Mutating a nanobody against a viral PD-(D/E)XK endonuclease-like domain-containing protein

Target sequence: MGLMSDPAIEAVERSLPYEYEADEVMADVAVRVAREVLKPIRELHQPGYGYKLPRTESSRPESFCKHCEVKWPCATAKLIYSAEELER

Starting nanobody (VHH): DVQLVESGGGLVQPGGSLRLSCAASGRTSSIRVMGWFRQAPGKEREFVVAIGRRDWIKDAVSLEGRFTISRDNAKNTVYLQINSLRPEDTAVYYCASSTNVPGGDWDDEGYYDYWGQGTLVTVSS

Predicted structure:
């Protein structure tokens, strides 16, 4: 378990009863499956680096979601990337 | 099912400016990104600038901000403003658009599925 939120690990944890003592192999498989489910969604919501028009002298390049075209992270990215991954 | 037609190329003097146009027709509502590439004689085609539907842009750092993209949605047209023209800017300029390709890299030729036939810009030496 990492120091920062991991959506796949959190999904597995939410799916188990609080008294459940997970087999280490089964927990690993469950996390791997959760990551495979998230993968195509993560591929769709990817950061780009660029400018929002209109561009001014004070404009600086910044991260944006290439799919949603909003500042990174988009709402979907916040659900499917870890906090560490969302750090600039 | 998207058609792109570039215009505005021609002969210009160094230090001058030129505005290229790319008119899109067909299934224009499906266009996610429009971009400009260029190809000088004997060289590989290179990325210039691209714009998304919500006015985010990515430009090639090597071109030092001399190339500015804008869009007129009413005319389904994007423009490339080229300033401080140099002889090395001589190239055929191509407009490209991308539909239905999620999450791709806007500076990658492979991201674009429709291309115009190009317009020639010649900067005299």
């Amino acid at each position: 378990m990492g120091l920062m939120s991991d959506p796949a690990i959190e999904a597995v944890e939410r799916s188990l009863p609080y008294e459940y003592e997970a087999d280490e192999v089964m927990a690993d498989v469950a996390v791997r499956v959760a990551r495979e489910v998230l993968k195509p969604i993560r591929e769709l919501h990817q950061p780009g680096y660029g400018y929002k028009l209109p561009r001014t002298e004070s404009s600086r390049p910044e991260s944006f979601c290439k799919h949603c075209e909003v500042k990174w992270p988009c709402a979907t990215a916040k659900l499917i990337y870890s906090a560490e991954e969302l750090e600039r | 099912d998207v058609q792109l037609v570039e215009s505005g190329g021609g002969l210009v003097q160094p230090g001058g400016s030129l505005r290229l146009s790319c008119a899109a027709s067909g299934r224009t509502s499906s266009i996610r990104v429009m971009g400009w590439f260029r190809q000088a004689p004997g060289k590989e085609r290179e990325f210039v600038v691209a714009i998304g539907r919500r006015d985010w842009i990515k430009d090639a750092v090597s071109l030092e901000g001399r190339f500015t993209i804008s869009r007129d949605n009413a005319k389904n047209t994007v423009y490339l403003q080229i300033n401080s023209l140099r002889p090395e800017d001589t190239a055929v300029y191509y407009c490209a658009s991308s539909t239905n390709v999620p999450g791709g890299d806007w500076d990658d030729e492979g991201y674009y599925d429709y291309w115009g036939q190009g317009t020639l810009v010649t900067v005299s030496s």

The site centred on the target's strand residues Y49 to K52, E62 and F64, flanked by loop residues including L53, R55, K66, H67, E69 and K71, with E43 and L44 in a helix. The starting nanobody paired its CDR2 backbone with target Y51 and L53 and nestled its W56 against the strands. CDR3 reached target L44, F64 and K66, and CDR1 hydrogen-bonded to target H67.

All structures and changes in binding described here were computed, and none was checked by experiment. Numbering is sequential along each chain and follows no antibody scheme. Every mutation was in the binder, made on the best design so far, the incumbent.

1. Predicted binding by the I57V variant surpassed that of the starting design, making it the incumbent. Both isoleucine and valine at this CDR2 position formed a main-chain hydrogen bond with target Y51 and lay against target Y51 and L53. Valine kept the beta-branched, hydrophobic character that suits strand pairing, with one carbon fewer. The unchanged contacts did not explain the gain.

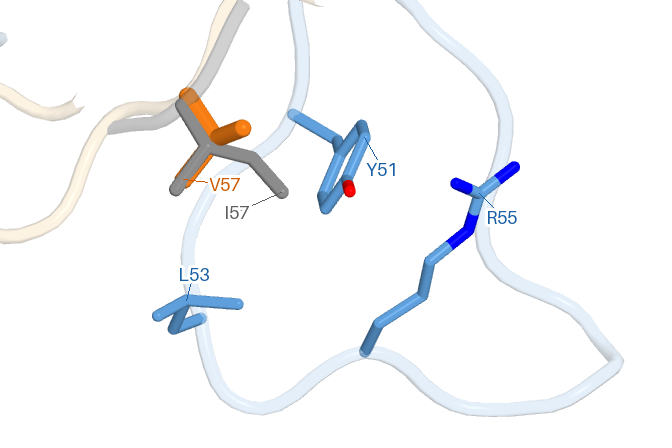
I57V beside target Y51, L53 and R55, with the old side chain gray, the new one orange and target residues blue. Throughout, dashed lines are the polar contacts of just the one model drawn; the text counts only contacts that most of the models share.

2. K58V/G104V outperformed the incumbent in the prediction and was carried forward. In CDR2, K58 had only grazed target Y49, whereas valine settled against target F64. In CDR3, position 104 gave up its backbone hydrogen bond to target K66. Binder R54 also lost a backbone hydrogen bond to target K52, and binder D59 its salt bridge to target R55. Hydrophobic contact with the phenylalanine ring may have outweighed those losses, though this round did not separate the two mutations.

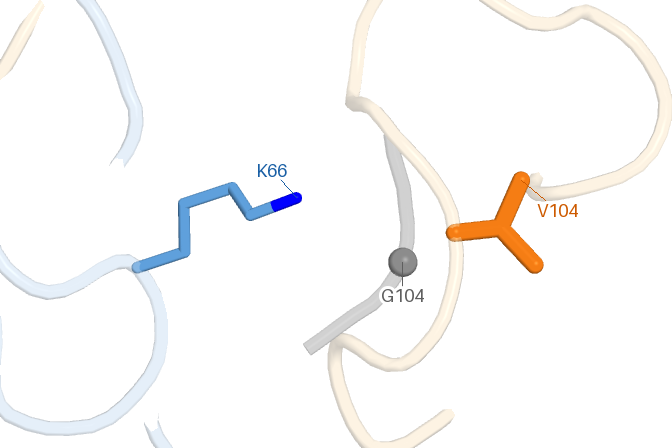
G104V beside target K66.

3. According to the model, R53A/D55G left binding about the same, and the incumbent stayed. Binder position 53 still hydrogen-bonded to target E69, and position 55 to target L53. Both CDR2 residues used their backbone for this, which probably explains why their side chains were dispensable. New CDR3 contacts, from N100 to target H67 and from P102 to target E43 and L44, brought no net benefit.

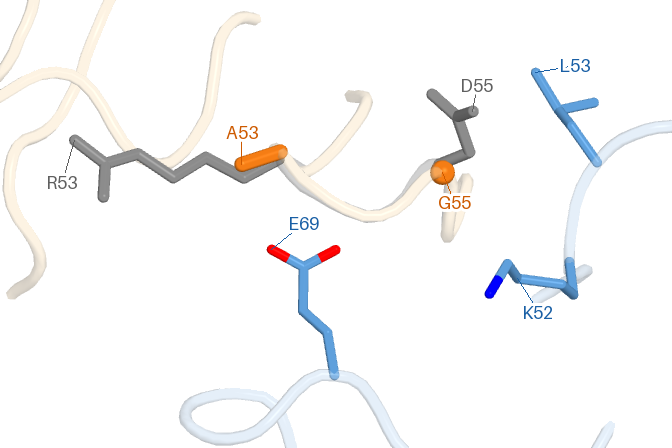
R53A/D55G with target K52, L53 and E69.

4. Predicted affinity for the D55Y variant stayed about level, so it was not kept. Tyrosine preserved the main-chain hydrogen bond with target L53, but its ring found no new partner. Replacing a small acid with a large aromatic to so little effect again suggested that the backbone did the work here.

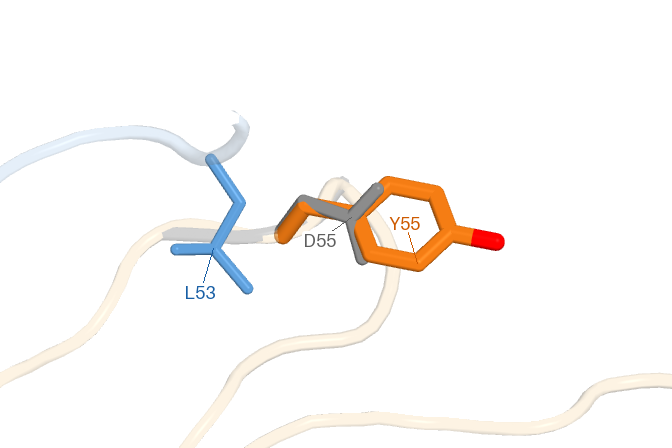
D55Y beside target L53.

5. Modelled binding by the R54K/V57P/V104S variant trailed far behind the incumbent's. The variant could not be placed reliably on the target, so its contacts were unknown. Previously, binder R54 had engaged target C68 and E69, V57 had paired with the backbone of target Y51, and V104 had skimmed target K66. Proline lacks an amide hydrogen and fits poorly in strands, making it a plausible culprit, but the other mutations could have contributed.

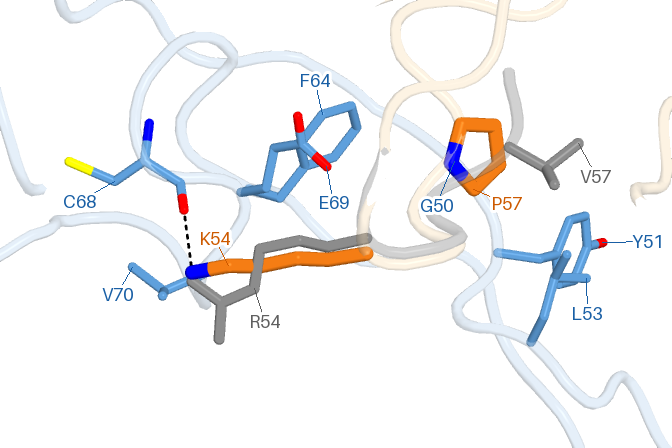
R54K/V57P with target residues including Y51, L53, C68 and E69.

6. D55G/V57I/V58K was computed to underperform the incumbent by a wide margin. Lysine at 58 traded the packing against target F64 for a glancing contact with target Y49. Isoleucine at 57 kept its backbone bond to target Y51 but packed only against target L53, while glycine at 55 kept its own backbone bond and added one to target E69. The polar contacts to target K52 and R55 returned without rescuing the design, suggesting that hydrophobic packing was worth more.

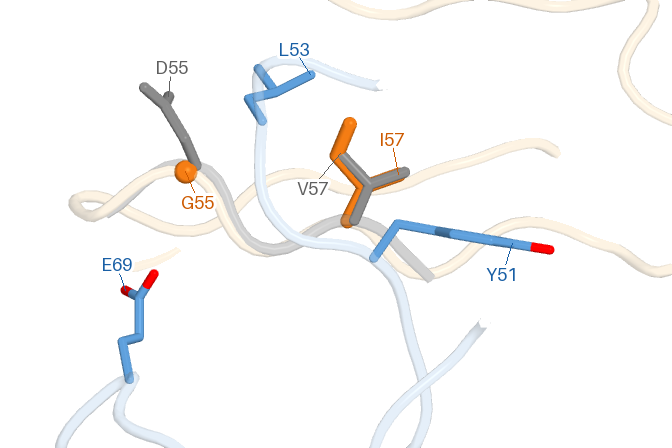
D55G/V57I with target Y51, L53 and E69.

7. In the model, W56N/V58A sharply decreased binding, and no dependable binding mode emerged. Binder W56 had lain against target G50, Y51, K52, E62, F64, E69 and K71 while hydrogen-bonding to the E69 backbone. Asparagine could hardly cover the same surface as an indole ring, and alanine at 58 had less reach toward target F64. Together they probably removed the hydrophobic core of the interface.

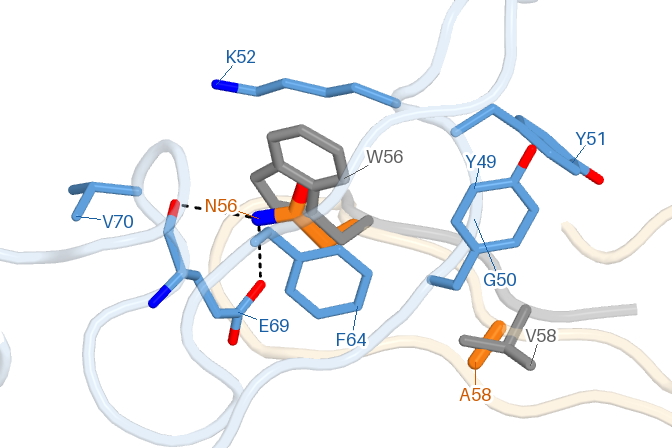
W56N/V58A with target residues including G50, Y51, K52, F64 and E69.

8. Predicted affinity for the W56K/V101L variant fell steeply, again without a trustworthy model of the complex. A flexible, positive lysine replaced the flat ring that had sat by target K52 and K71, where it might be repelled. In CDR3, V101 had rested against target L44, and leucine may have disturbed that fit. Neither mutation was tested alone, but loss of the tryptophan was shared with the previous round.

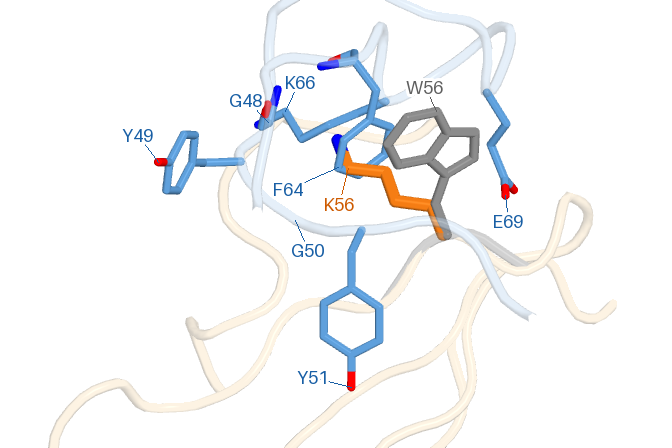
W56K laid onto the earlier design's pose, with target residues including Y51, F64, K66 and E69.

9. Computed binding by the V57I/V58K variant fell short of the incumbent's. Isoleucine retained the contacts of valine at 57, while lysine at 58 again abandoned target F64. The contacts to target K52 and R55 came back and binder N100 bonded to target H67, evidently without making up the difference. The drop was smaller than in round 6, so D55G appeared costly in this background despite being tolerated in round 3.

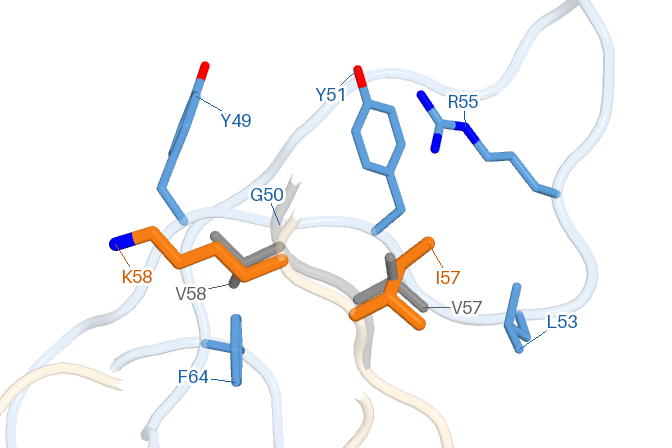
V57I/V58K with target residues including Y49, Y51, L53 and F64.

10. V57I/Y111D roughly matched the incumbent in the prediction and was not adopted. Isoleucine kept the backbone bond to target Y51 and the packing against target L53, though not against Y51. CDR3 position 111 had no consistent target contact before or after. Unless Y111D masked a loss, the choice between valine and isoleucine mattered little here, pointing to V58K as the main liability in round 9.

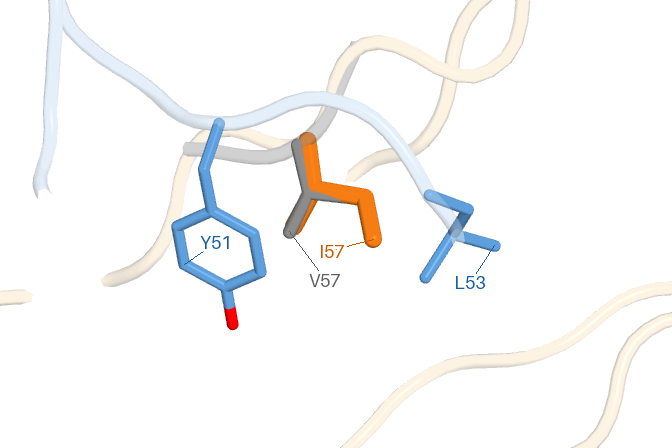
V57I beside target Y51 and L53.

11. According to the model, R54Q/P102S/V104A increased binding, and this variant became the incumbent. Binder R54 had held a positive charge close to target K52. Neutral glutamine removed that pairing and kept the contacts with target E69, at the cost of a hydrogen bond to the backbone of target C68. In CDR3, alanine at 104 recovered the backbone hydrogen bond to target K66, while position 102 remained marginal, just brushing target L44. Charge relief and the restored bond were both plausible causes, but neither was isolated.

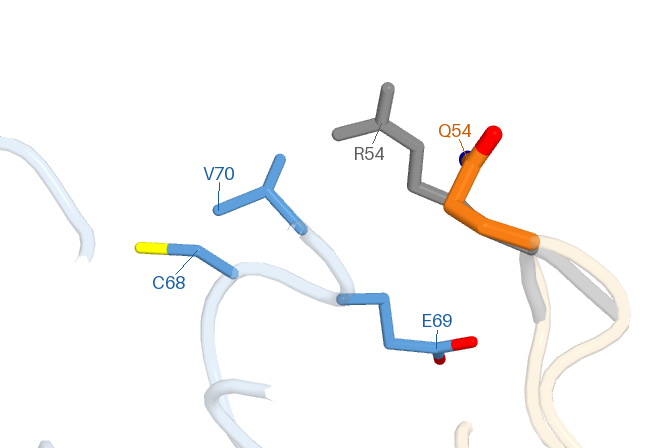
R54Q with target C68, E69 and V70.

12. Predicted affinity for the R53K/D55E/V58T variant was essentially unchanged, and the incumbent stood. Binder positions 53 and 55 kept their backbone bonds, and the longer glutamate also leaned on target L53. Threonine at 58 exchanged packing against target F64 for a hydrogen bond to the backbone of target Y49. Being close to valine in shape, it may have compensated with its hydroxyl in a way lysine could not.

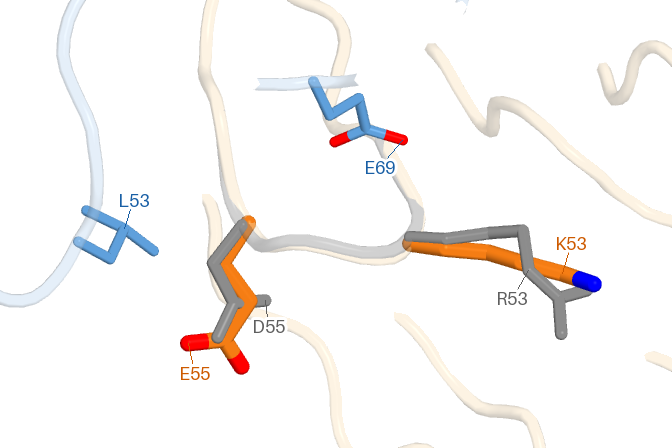
R53K/D55E with target L53 and E69.

13. Modelled binding by the R32S/G52Y variant was weaker than the incumbent's. In CDR1, serine lost the hydrogen bonds that R32 had made to the side chain and backbone of target H67. In CDR2, G52 had scarcely met target E69, whereas tyrosine pressed against target F64, K66 and E69. Meanwhile, binder G103 lost its backbone bonds to target E43 and K66, and A104 its bond to K66. The ring may have crowded CDR3 aside, although losing the arginine could also have mattered.

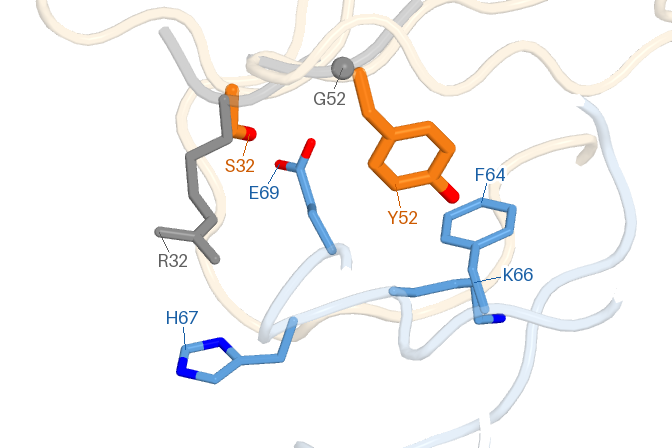
R32S/G52Y with target F64, K66, H67 and E69.

14. D55Q was predicted to be on a par with the incumbent and was not retained. Like glutamate, glutamine kept the main-chain bond with target L53 and added side-chain contact with it. Neither that extra packing nor the missing negative charge seemed to count for much.

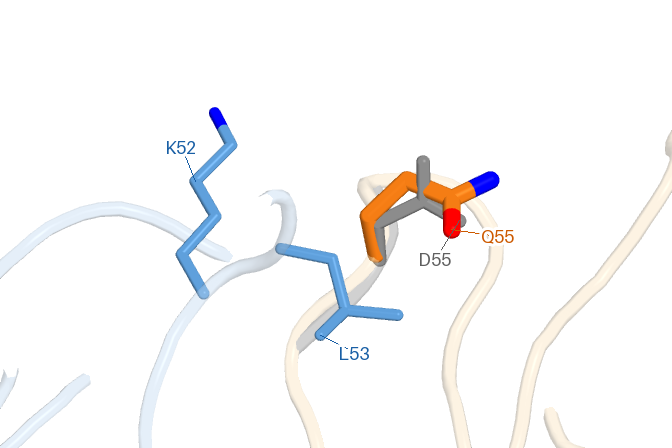
D55Q beside target K52 and L53.

15. In the model, R53A left binding essentially unaffected, so the incumbent remained. Alanine made the same backbone hydrogen bond to target E69 as arginine had. Tested alone, it supported the reading of round 3: despite the nearby acid, this binder position did not appear to need a positive charge.

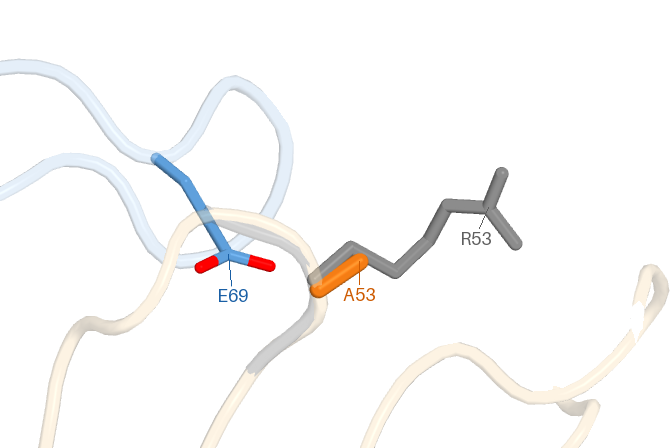
R53A beside target E69.

16. Predicted affinity for the G52M/D55E variant went down. Methionine packed against target F64 and E69, glutamate against target L53, and binder W106 picked up target G48. However, binder G103 again lost its bonds to target E43 and K66, and binder R32 lost its bond to the side chain of target H67. Since D55E had been tolerated in round 12, bulk at 52 was the likelier cause, apparently gaining contacts at the expense of neighbouring loops.

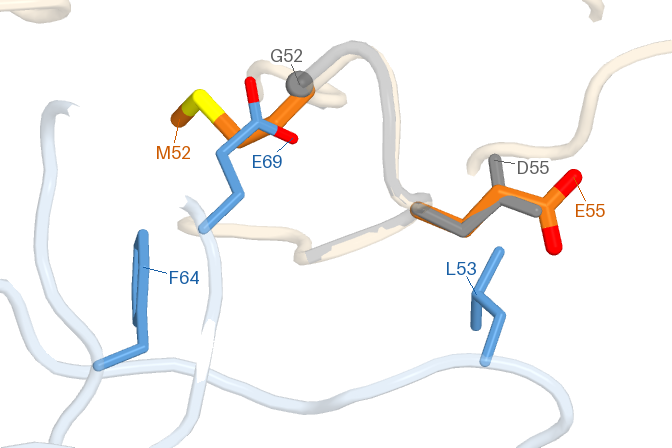
G52M/D55E with target L53, F64 and E69.

The best design overall came from round 11 and carried R54Q/I57V/K58V/P102S/G104A relative to the start. Its predicted binding was far better than the starting nanobody's, and its interface was modelled with confidence.

Final sequence: DVQLVESGGGLVQPGGSLRLSCAASGRTSSIRVMGWFRQAPGKEREFVVAIGRQDWVVDAVSLEGRFTISRDNAKNTVYLQINSLRPEDTAVYYCASSTNVSGADWDDEGYYDYWGQGTLVTVSS

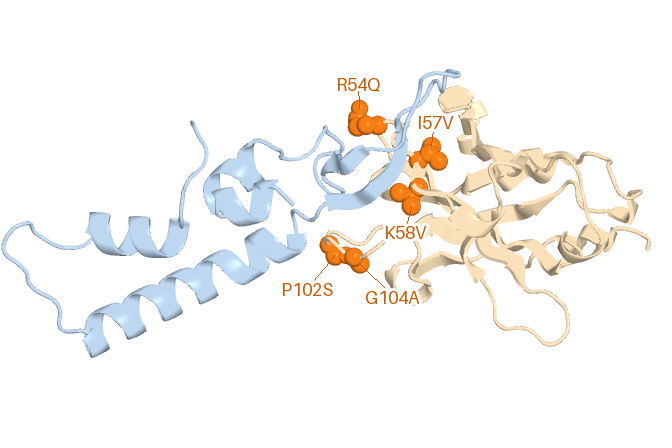
The final complex, with the target pale blue, the binder pale orange and side chains that differ from the start as orange spheres.

Against this target, the predictions favored a CDR2 whose backbone paired with target Y51 and L53, with tryptophan at binder 56 as the anchor. Beside it they favored compact, beta-branched residues: valine at 57 against target Y51 and L53, and valine at 58 against target F64, with threonine a possible substitute at 58. The best design also had neutral glutamine at 54, and alanine at 104, whose backbone bonded to target K66. Binder R32 held target H67, G103 bonded to target E43 and K66, D105 formed a salt bridge with K66, and W106 covered target F64, K66 and E69, though the last three binder positions were never mutated.

Binder positions 53 and 55 worked mainly through their backbones and generally tolerated substitution. The predictions disfavored lysine at 58 and variants that replaced W56, put proline at 57, or put a bulky residue in place of glycine at 52, with or without the loss of R32. Each of those warnings was inferred from mutations made in combination.